# A minibinder against a bacterial C40 family peptidase

The target was a bacterial peptidase of the C40 family, possibly one domain of a larger protein.

Target sequence: MIPAWAGPYVGLPYADKGRTRDGADCWGGVRLVLAEVFGLLLPDYGDAYPSAEDRAAVAGAVAAGLAAGWEPVSAPAAGDLLILRIAGRPWHCGILVTADRFLHWPPRATSCIERLDSPQWARRIEGVYRIGRTGE

A 78-residue minibinder was the first parent sequence: MKLKLSKELKKAVKEVMEESGNSFMLTEAQQEELRKKVEEAGLMDEVERLKKENGLKSIEAVLELLSYYYMTHREEFE

Co-folded model of the target and the binder:
Amino acid sequence: MIPAWAGPYVGLPYADKGRTRDGADCWGGVRLVLAEVFGLLLPDYGDAYPSAEDRAAVAGAVAAGLAAGWEPVSAPAAGDLLILRIAGRPWHCGILVTADRFLHWPPRATSCIERLDSPQWARRIEGVYRIGRTGE
Amino acid sequence: MKLKLSKELKKAVKEVMEESGNSFMLTEAQQEELRKKVEEAGLMDEVERLKKENGLKSIEAVLELLSYYYMTHREEFE
């Protein structure tokens, strides 16, 4: 069942290095949802690497998340960070809306919800992570 | 990132990506179609060069890189 909070985040525009509803890249979209829905403010990473590619933001997010105590999870849940492989590398990300569906901003498209088990993504899951908010 | 791609390889990638409806990532079947098109066009040496230059582990990883590059650098495929 898709949670009600997810609806406002579907169909939003993509913008390279974007961090808002008016344009977000893959990390920017995850960061927006984590801040607005889950109250977690994560690093921007917009200044960490040259340019237009989501992979610099994703690489930064993975490194910062691990340093900040994000843990791999075995039971995916809404609000978890999803890291996706492209060409064998962790170059894309999204956020889980259910145990088997995720929200993401594909490059040069609009945000959408897709299934983890889809033909496009099932073989490309790098990992699912949760920052230590479980004990709250 | 910037890839050096021949006109022939760009054409092959563009054709498959457009047939897919410009899906962000190709399915296994669509990726196999791309592999066949590249092989039939005689471009496997270029694909092997890209594999080596980008430190990738397989031809399949190169094909994924190419579809990703198309989606993020579409202007270069005109």

The site on the target combined nonpolar and ring-bearing residues (Ile86, Trp91, His92, Pro106, Pro107, Trp121) with arginines at positions 55, 89, 108, 123 and 124. The binder met it mainly through the loop around Phe24 and its fourth helix. All structures and binding outcomes described here were computed, and none was measured.

## Step 1: L56Y/E64A

Given L56Y/E64A, the binder was predicted to bind far worse. In its fourth helix, Glu64 had formed a salt bridge with target Arg124 and a hydrogen bond to the Ala87 backbone, whereas binder Leu56 had only grazed the site. Alanine could supply neither bond, a plausible cause, but the variant could not be placed reliably and the swaps were not separated.

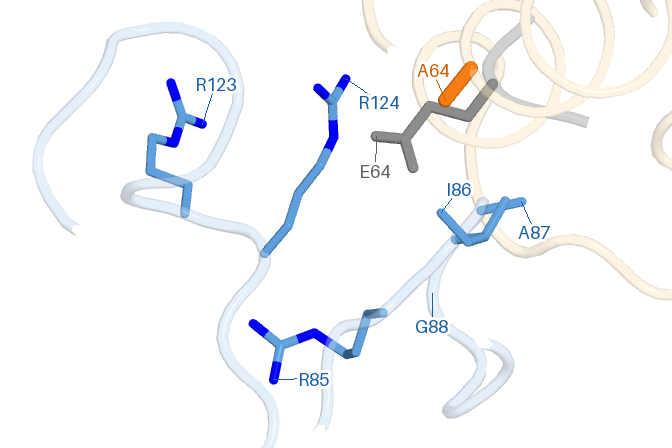
E64A near target Ala87 and Arg124, with the old side chain gray, the new one orange and target residues blue. Dashes in these pictures mark polar contacts in a single prediction; the text follows the consensus of the predictions, so the two can differ.

## Step 2: F24Y/H73F

The modelled interaction with the F24Y/H73F variant suffered greatly. Binder Tyr24 kept phenylalanine's contacts with target Ile86, His92, Pro106, Pro107 and Trp121. Binder Phe73 settled against target Glu53, while binder Thr72 left target Pro107. Burying a hydroxyl may have been costly, but the contacts did not explain so large a loss.

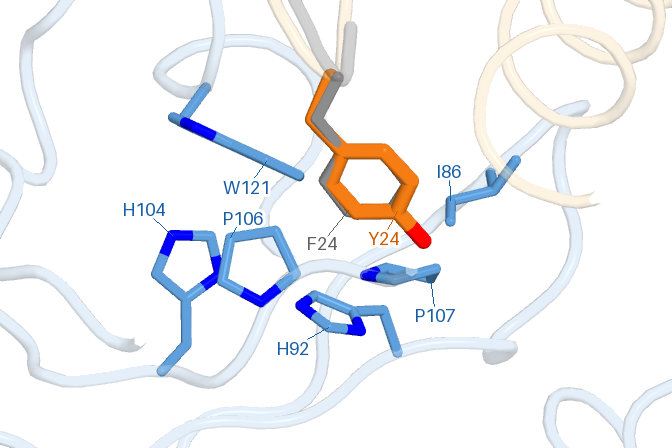
F24Y among target Ile86, His92, Pro106, Pro107 and Trp121.

## Step 3: E28M/E75D

With E28M/E75D in place, predicted binding was weaker than for the parent sequence. In the binder's second helix, Met28 rested on target Arg123 as glutamate had. Near the binder's C-terminus, Asp75 lost the salt bridge to target Arg108, perhaps for lack of reach.

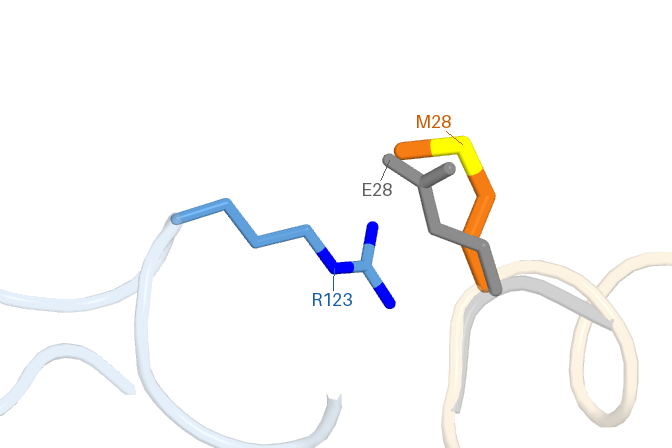
E28M beside target Arg123.

## Step 4: A61S/E75M

A binder given A61S/E75M was expected to bind worse. Its Ser61 still lay against target Ala87, but its uncharged Met75 could not pair with target Arg108. New contacts between binder Tyr68 and target Arg55, including a hydrogen bond, apparently did not compensate.

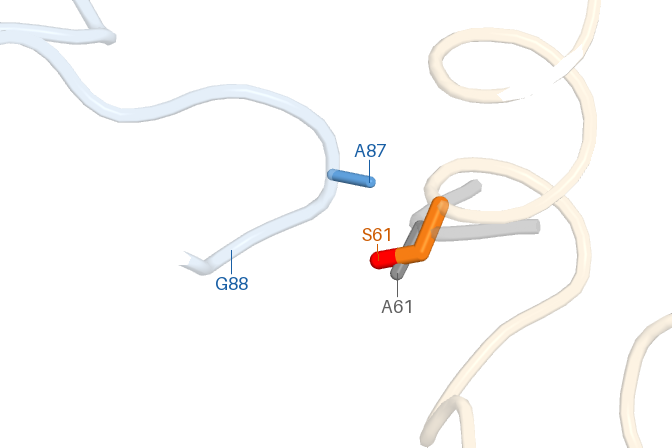
A61S beside target Ala87 and Gly88.

## Step 5: A61D/E64D

The computed interaction benefited from A61D/E64D. Both fourth-helix positions stayed against target Ala87, and binder Asp64 retained the hydrogen bond to that backbone and the salt bridge to target Arg124. Binder Met1 slipped off target Arg55. No new contact explained the gain, although added negative charge may have suited the arginine-rich site. This variant became the parent sequence.

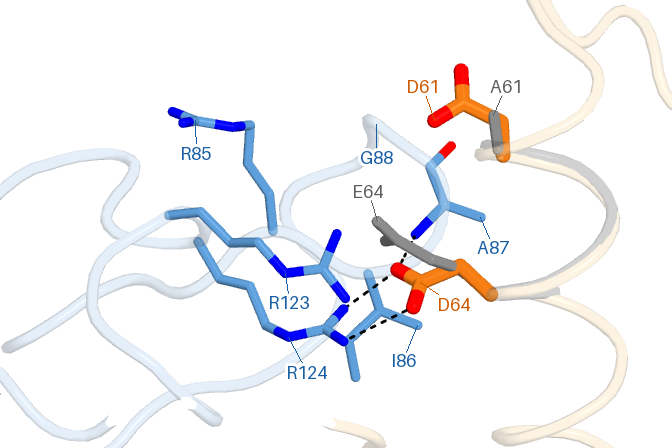
A61D/E64D near target Arg85, Ala87 and Arg124.

## Step 6: F24R/Q31E

With F24R/Q31E, the target was predicted to be engaged about as well as by the parent sequence. Binder Arg24 abandoned phenylalanine's pocket for a salt bridge with target Glu114 and a hydrogen bond to Gln120. Binder Glu31 replaced a hydrogen bond to target Arg123 with salt bridges to Arg123 and Arg124. These polar gains may have offset the lost packing, but neither swap was kept.

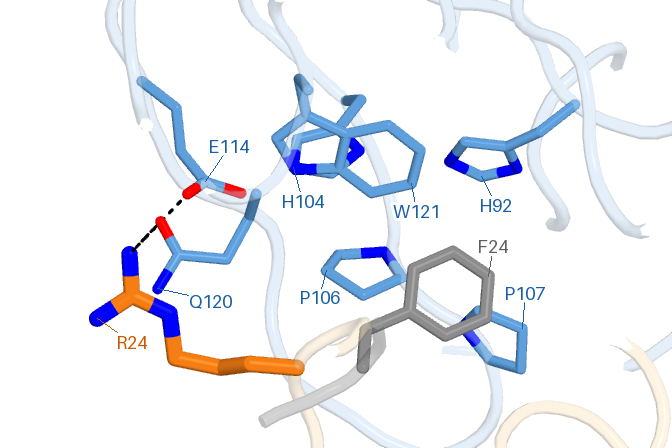
F24R with target His92, Glu114, Gln120 and Trp121.

## Step 7: E28L/G55A

Given E28L/G55A, the binder was expected to bind much as before. Its Leu28 leaned more fully on target Arg123, and its Ala55 backbone hydrogen-bonded to target Arg89, while its Met1 lost a backbone bond to target Glu53. These small changes may have cancelled, and the parent sequence stood.

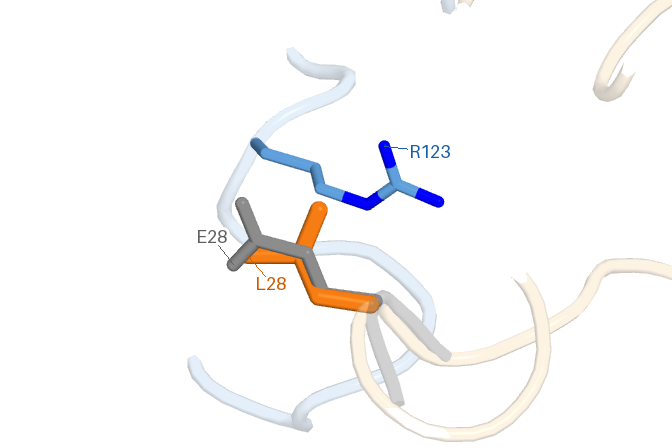
E28L beside target Arg123.

## Step 8: L26M/D64L

The predicted interaction suffered heavily with L26M/D64L. Binder Leu64 touched target Ala87 and Arg124 but lacked aspartate's hydrogen bond and salt bridge. In the binder's loop, Met26 lost the backbone bonds to target Arg123 and Arg124. Together with step 1, this suggested that position 64 needed a carboxylate, though neither step isolated it.

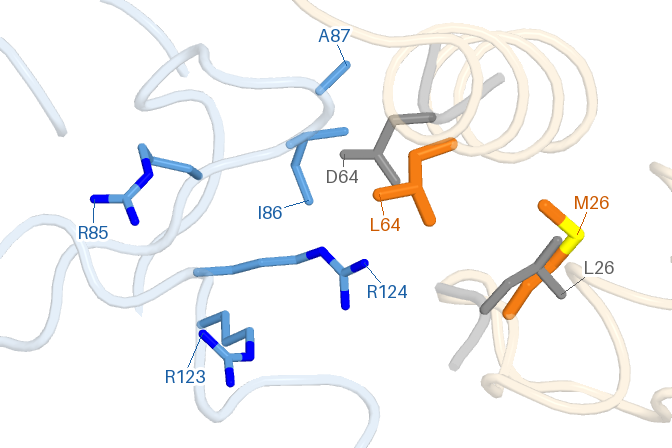
L26M/D64L near target Ala87, Arg123 and Arg124.

## Step 9: S23Q/M25F

With S23Q/M25F in the loop, modelled binding fell below that of the parent sequence. Binder Gln23 met target Gln120, and binder Phe25 added target His92 to methionine's partners, Ile86, Trp121 and Arg124. However, binder Phe24 lost its hold on target Ile86, His92 and Trp121, as though the neighbouring rings competed for one pocket.

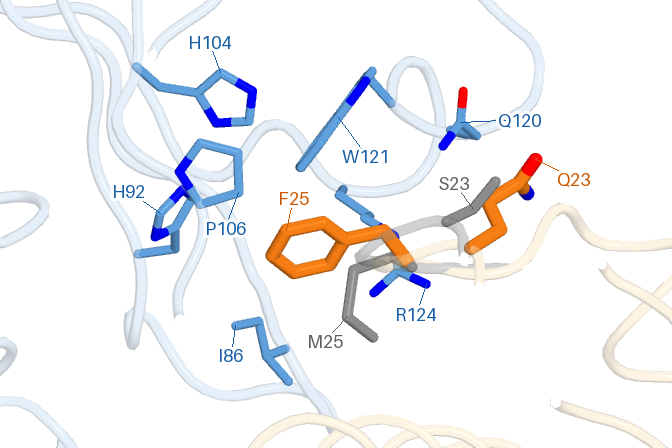
S23Q/M25F with target Ile86, His92, Gln120 and Trp121.

## Step 10: F24V/M25W

A binder carrying F24V/M25W was predicted to bind worse. Its small Val24 reached only target Pro106, while its Trp25 kept methionine's packing partners and added target Pro107. Extra bulk at position 25 seemed a poor substitute for the ring at 24.

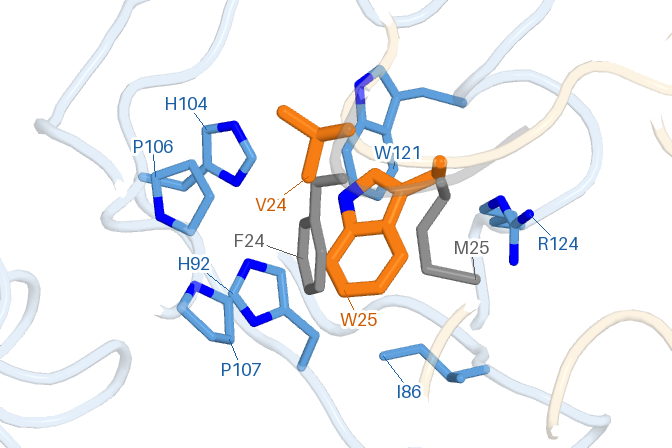
F24V/M25W among target Ile86, Pro106, Pro107 and Trp121.

## Step 11: M25F/L56I

The computed interaction with the M25F/L56I variant suffered. Binder Ile56 merely brushed target Arg89. Binder Phe25 again reached target His92, and binder Phe24 again lost target Ile86, His92 and Trp121. The recurrence alongside a different second swap strengthened the case for crowding.

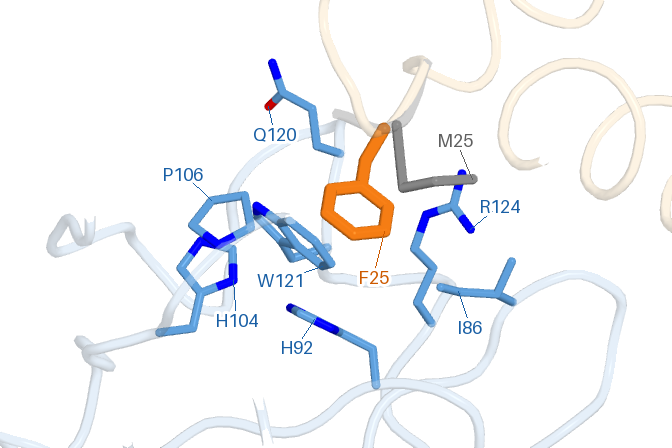
M25F among target Ile86, His92, Trp121 and Arg124.

## Step 12: L26I/R74Q

With L26I/R74Q in place, predicted binding roughly matched the parent sequence, which was retained. Binder Ile26 preserved the bonds to target Arg123 and Arg124, which came from its backbone. Binder Gln74 gave up only a glancing contact with target Arg108.

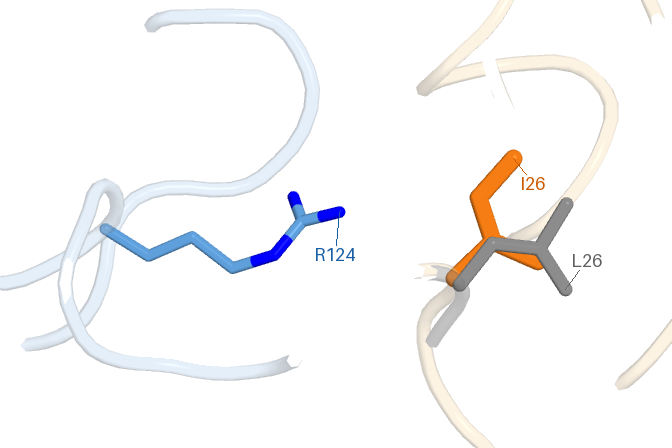
L26I beside target Arg124.

## Step 13: Y68W/R74Y

Given Y68W/R74Y, the binder was expected to bind about equally well. Its Trp68 covered target Ile86 and Trp91 as tyrosine had. Target Arg108 gained packing from binder Tyr74 and Met71 but lost its bonds to binder Thr72 and Glu75. This apparently even trade was not carried forward.

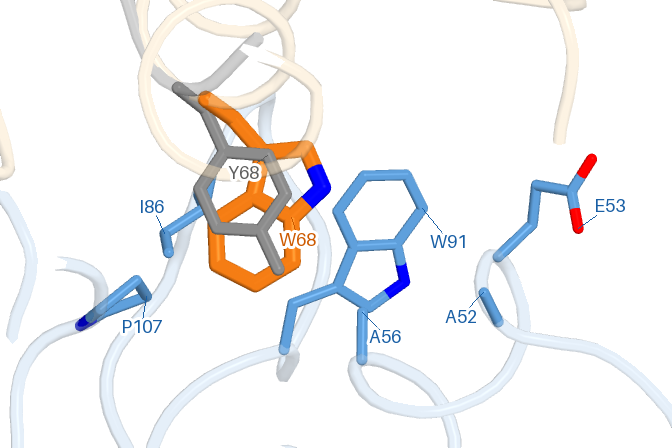
Y68W near target Ile86, Trp91 and Pro107.

## Step 14: L26D/T27V

The modelled strength of the interaction was essentially unaffected by L26D/T27V, although the binder shifted. Its Asp26 lost the backbone bonds to target Arg123 and Arg124, and its Phe24 partly left the pocket. In possible compensation, binder Val27 bonded backbone to backbone with target Pro119, and binder Glu28 paired with target Arg123. The parent sequence remained.

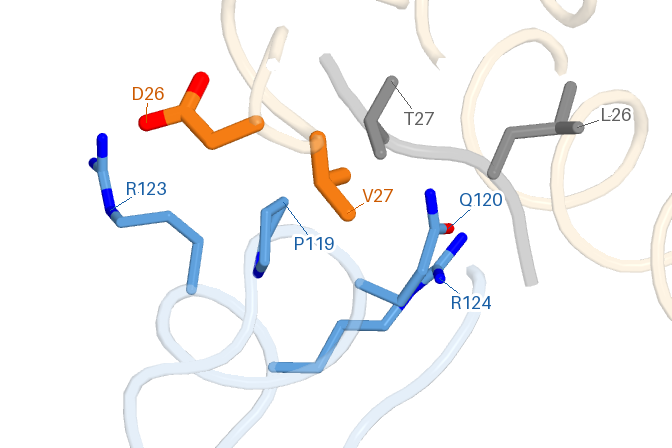
L26D/T27V with target Pro119, Gln120, Arg123 and Arg124.

## Step 15: E28K/E75D

With E28K/E75D, computed binding stayed level with the parent sequence, and the swaps were dropped. Binder Lys28 lay along target Arg123 despite their like charges, and binder Asp75 again lost the salt bridge to target Arg108. That bridge therefore seemed less essential than steps 3 and 4 had implied.

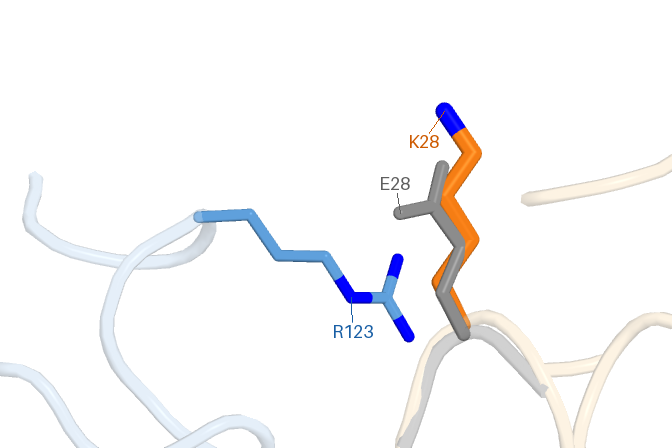
E28K beside target Arg123.

## Step 16: N54E/V62A

Given N54E/V62A, the binder was predicted to bind better. In its third helix, Glu54 kept asparagine's backbone bond to target Arg89, while binder position 62 made no lasting target contact before or after. Binder Met1 regained target Arg55. The contacts explained little, though attraction to nearby arginines or altered helix packing may have helped. This variant became the parent sequence.

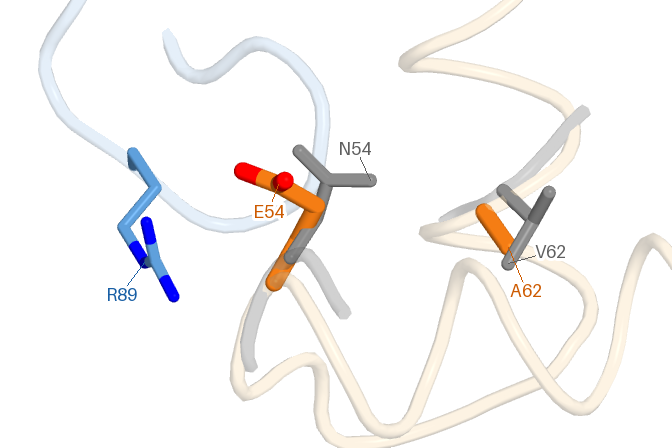
N54E/V62A with target Arg89.

## Step 17: F24N/D64E

The predicted interaction suffered with F24N/D64E. Binder Asn24 exchanged all of phenylalanine's packing for a hydrogen bond to target Glu114. Binder Glu64 kept aspartate's bonds, and binder Glu54 gained a salt bridge to target Arg55. The vacated pocket was a plausible cause, although undoing part of step 5 may also have mattered.

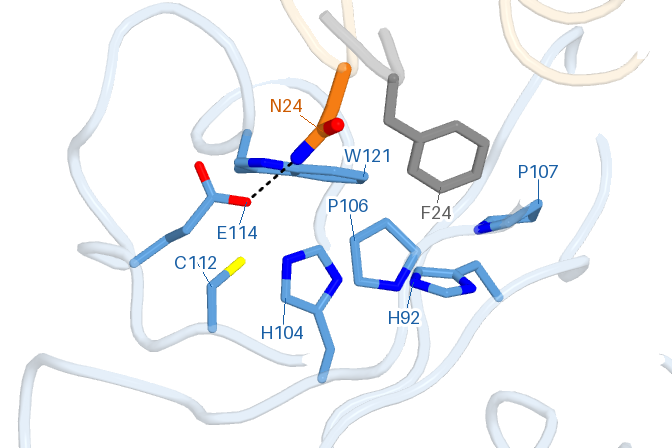
F24N with target His92, Pro106, Glu114 and Trp121.

## The final design

The best design combined N54E/A61D/V62A/E64D and was predicted, with a confidently modelled interface, to bind far better than the starting sequence.

Final sequence: MKLKLSKELKKAVKEVMEESGNSFMLTEAQQEELRKKVEEAGLMDEVERLKKEEGLKSIEDALDLLSYYYMTHREEFE

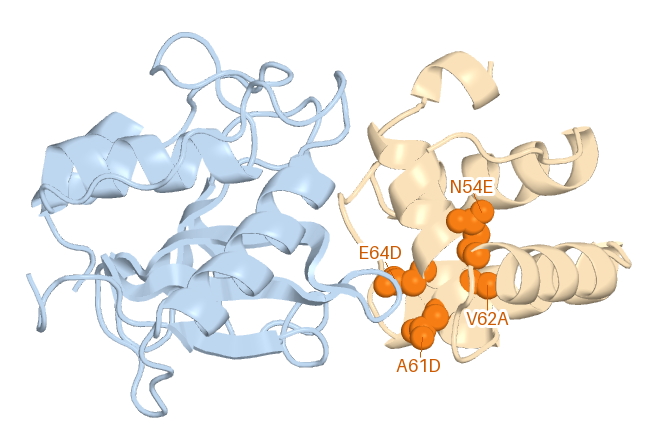
The final complex, with the target pale blue, the binder pale orange and the side chains changed by N54E/A61D/V62A/E64D as orange spheres.

## What this target wants from a binder

The predictions favored phenylalanine at binder position 24, against target Ile86, His92, Pro106, Pro107 and Trp121, with flexible methionine beside it at 25. They also favored a carboxylate at binder position 64, linking target Ala87 and Arg124. Binder Leu65 and an aromatic residue at 68 covered target Trp91, and the binder's backbone at 26 held target Arg123 and Arg124 with either leucine or isoleucine. Both improvements added an acid, at 61 or 54, though each came with a second swap.

The changes to avoid, all judged from paired swaps, were a nonpolar residue at 64, an aromatic one at 25, and tyrosine, valine or asparagine at 24. Arginine at 24 broke even in a variant that gained new salt bridges. Glutamate at 75 reached target Arg108, and although replacing it was once tolerated, no variant without it improved predicted binding.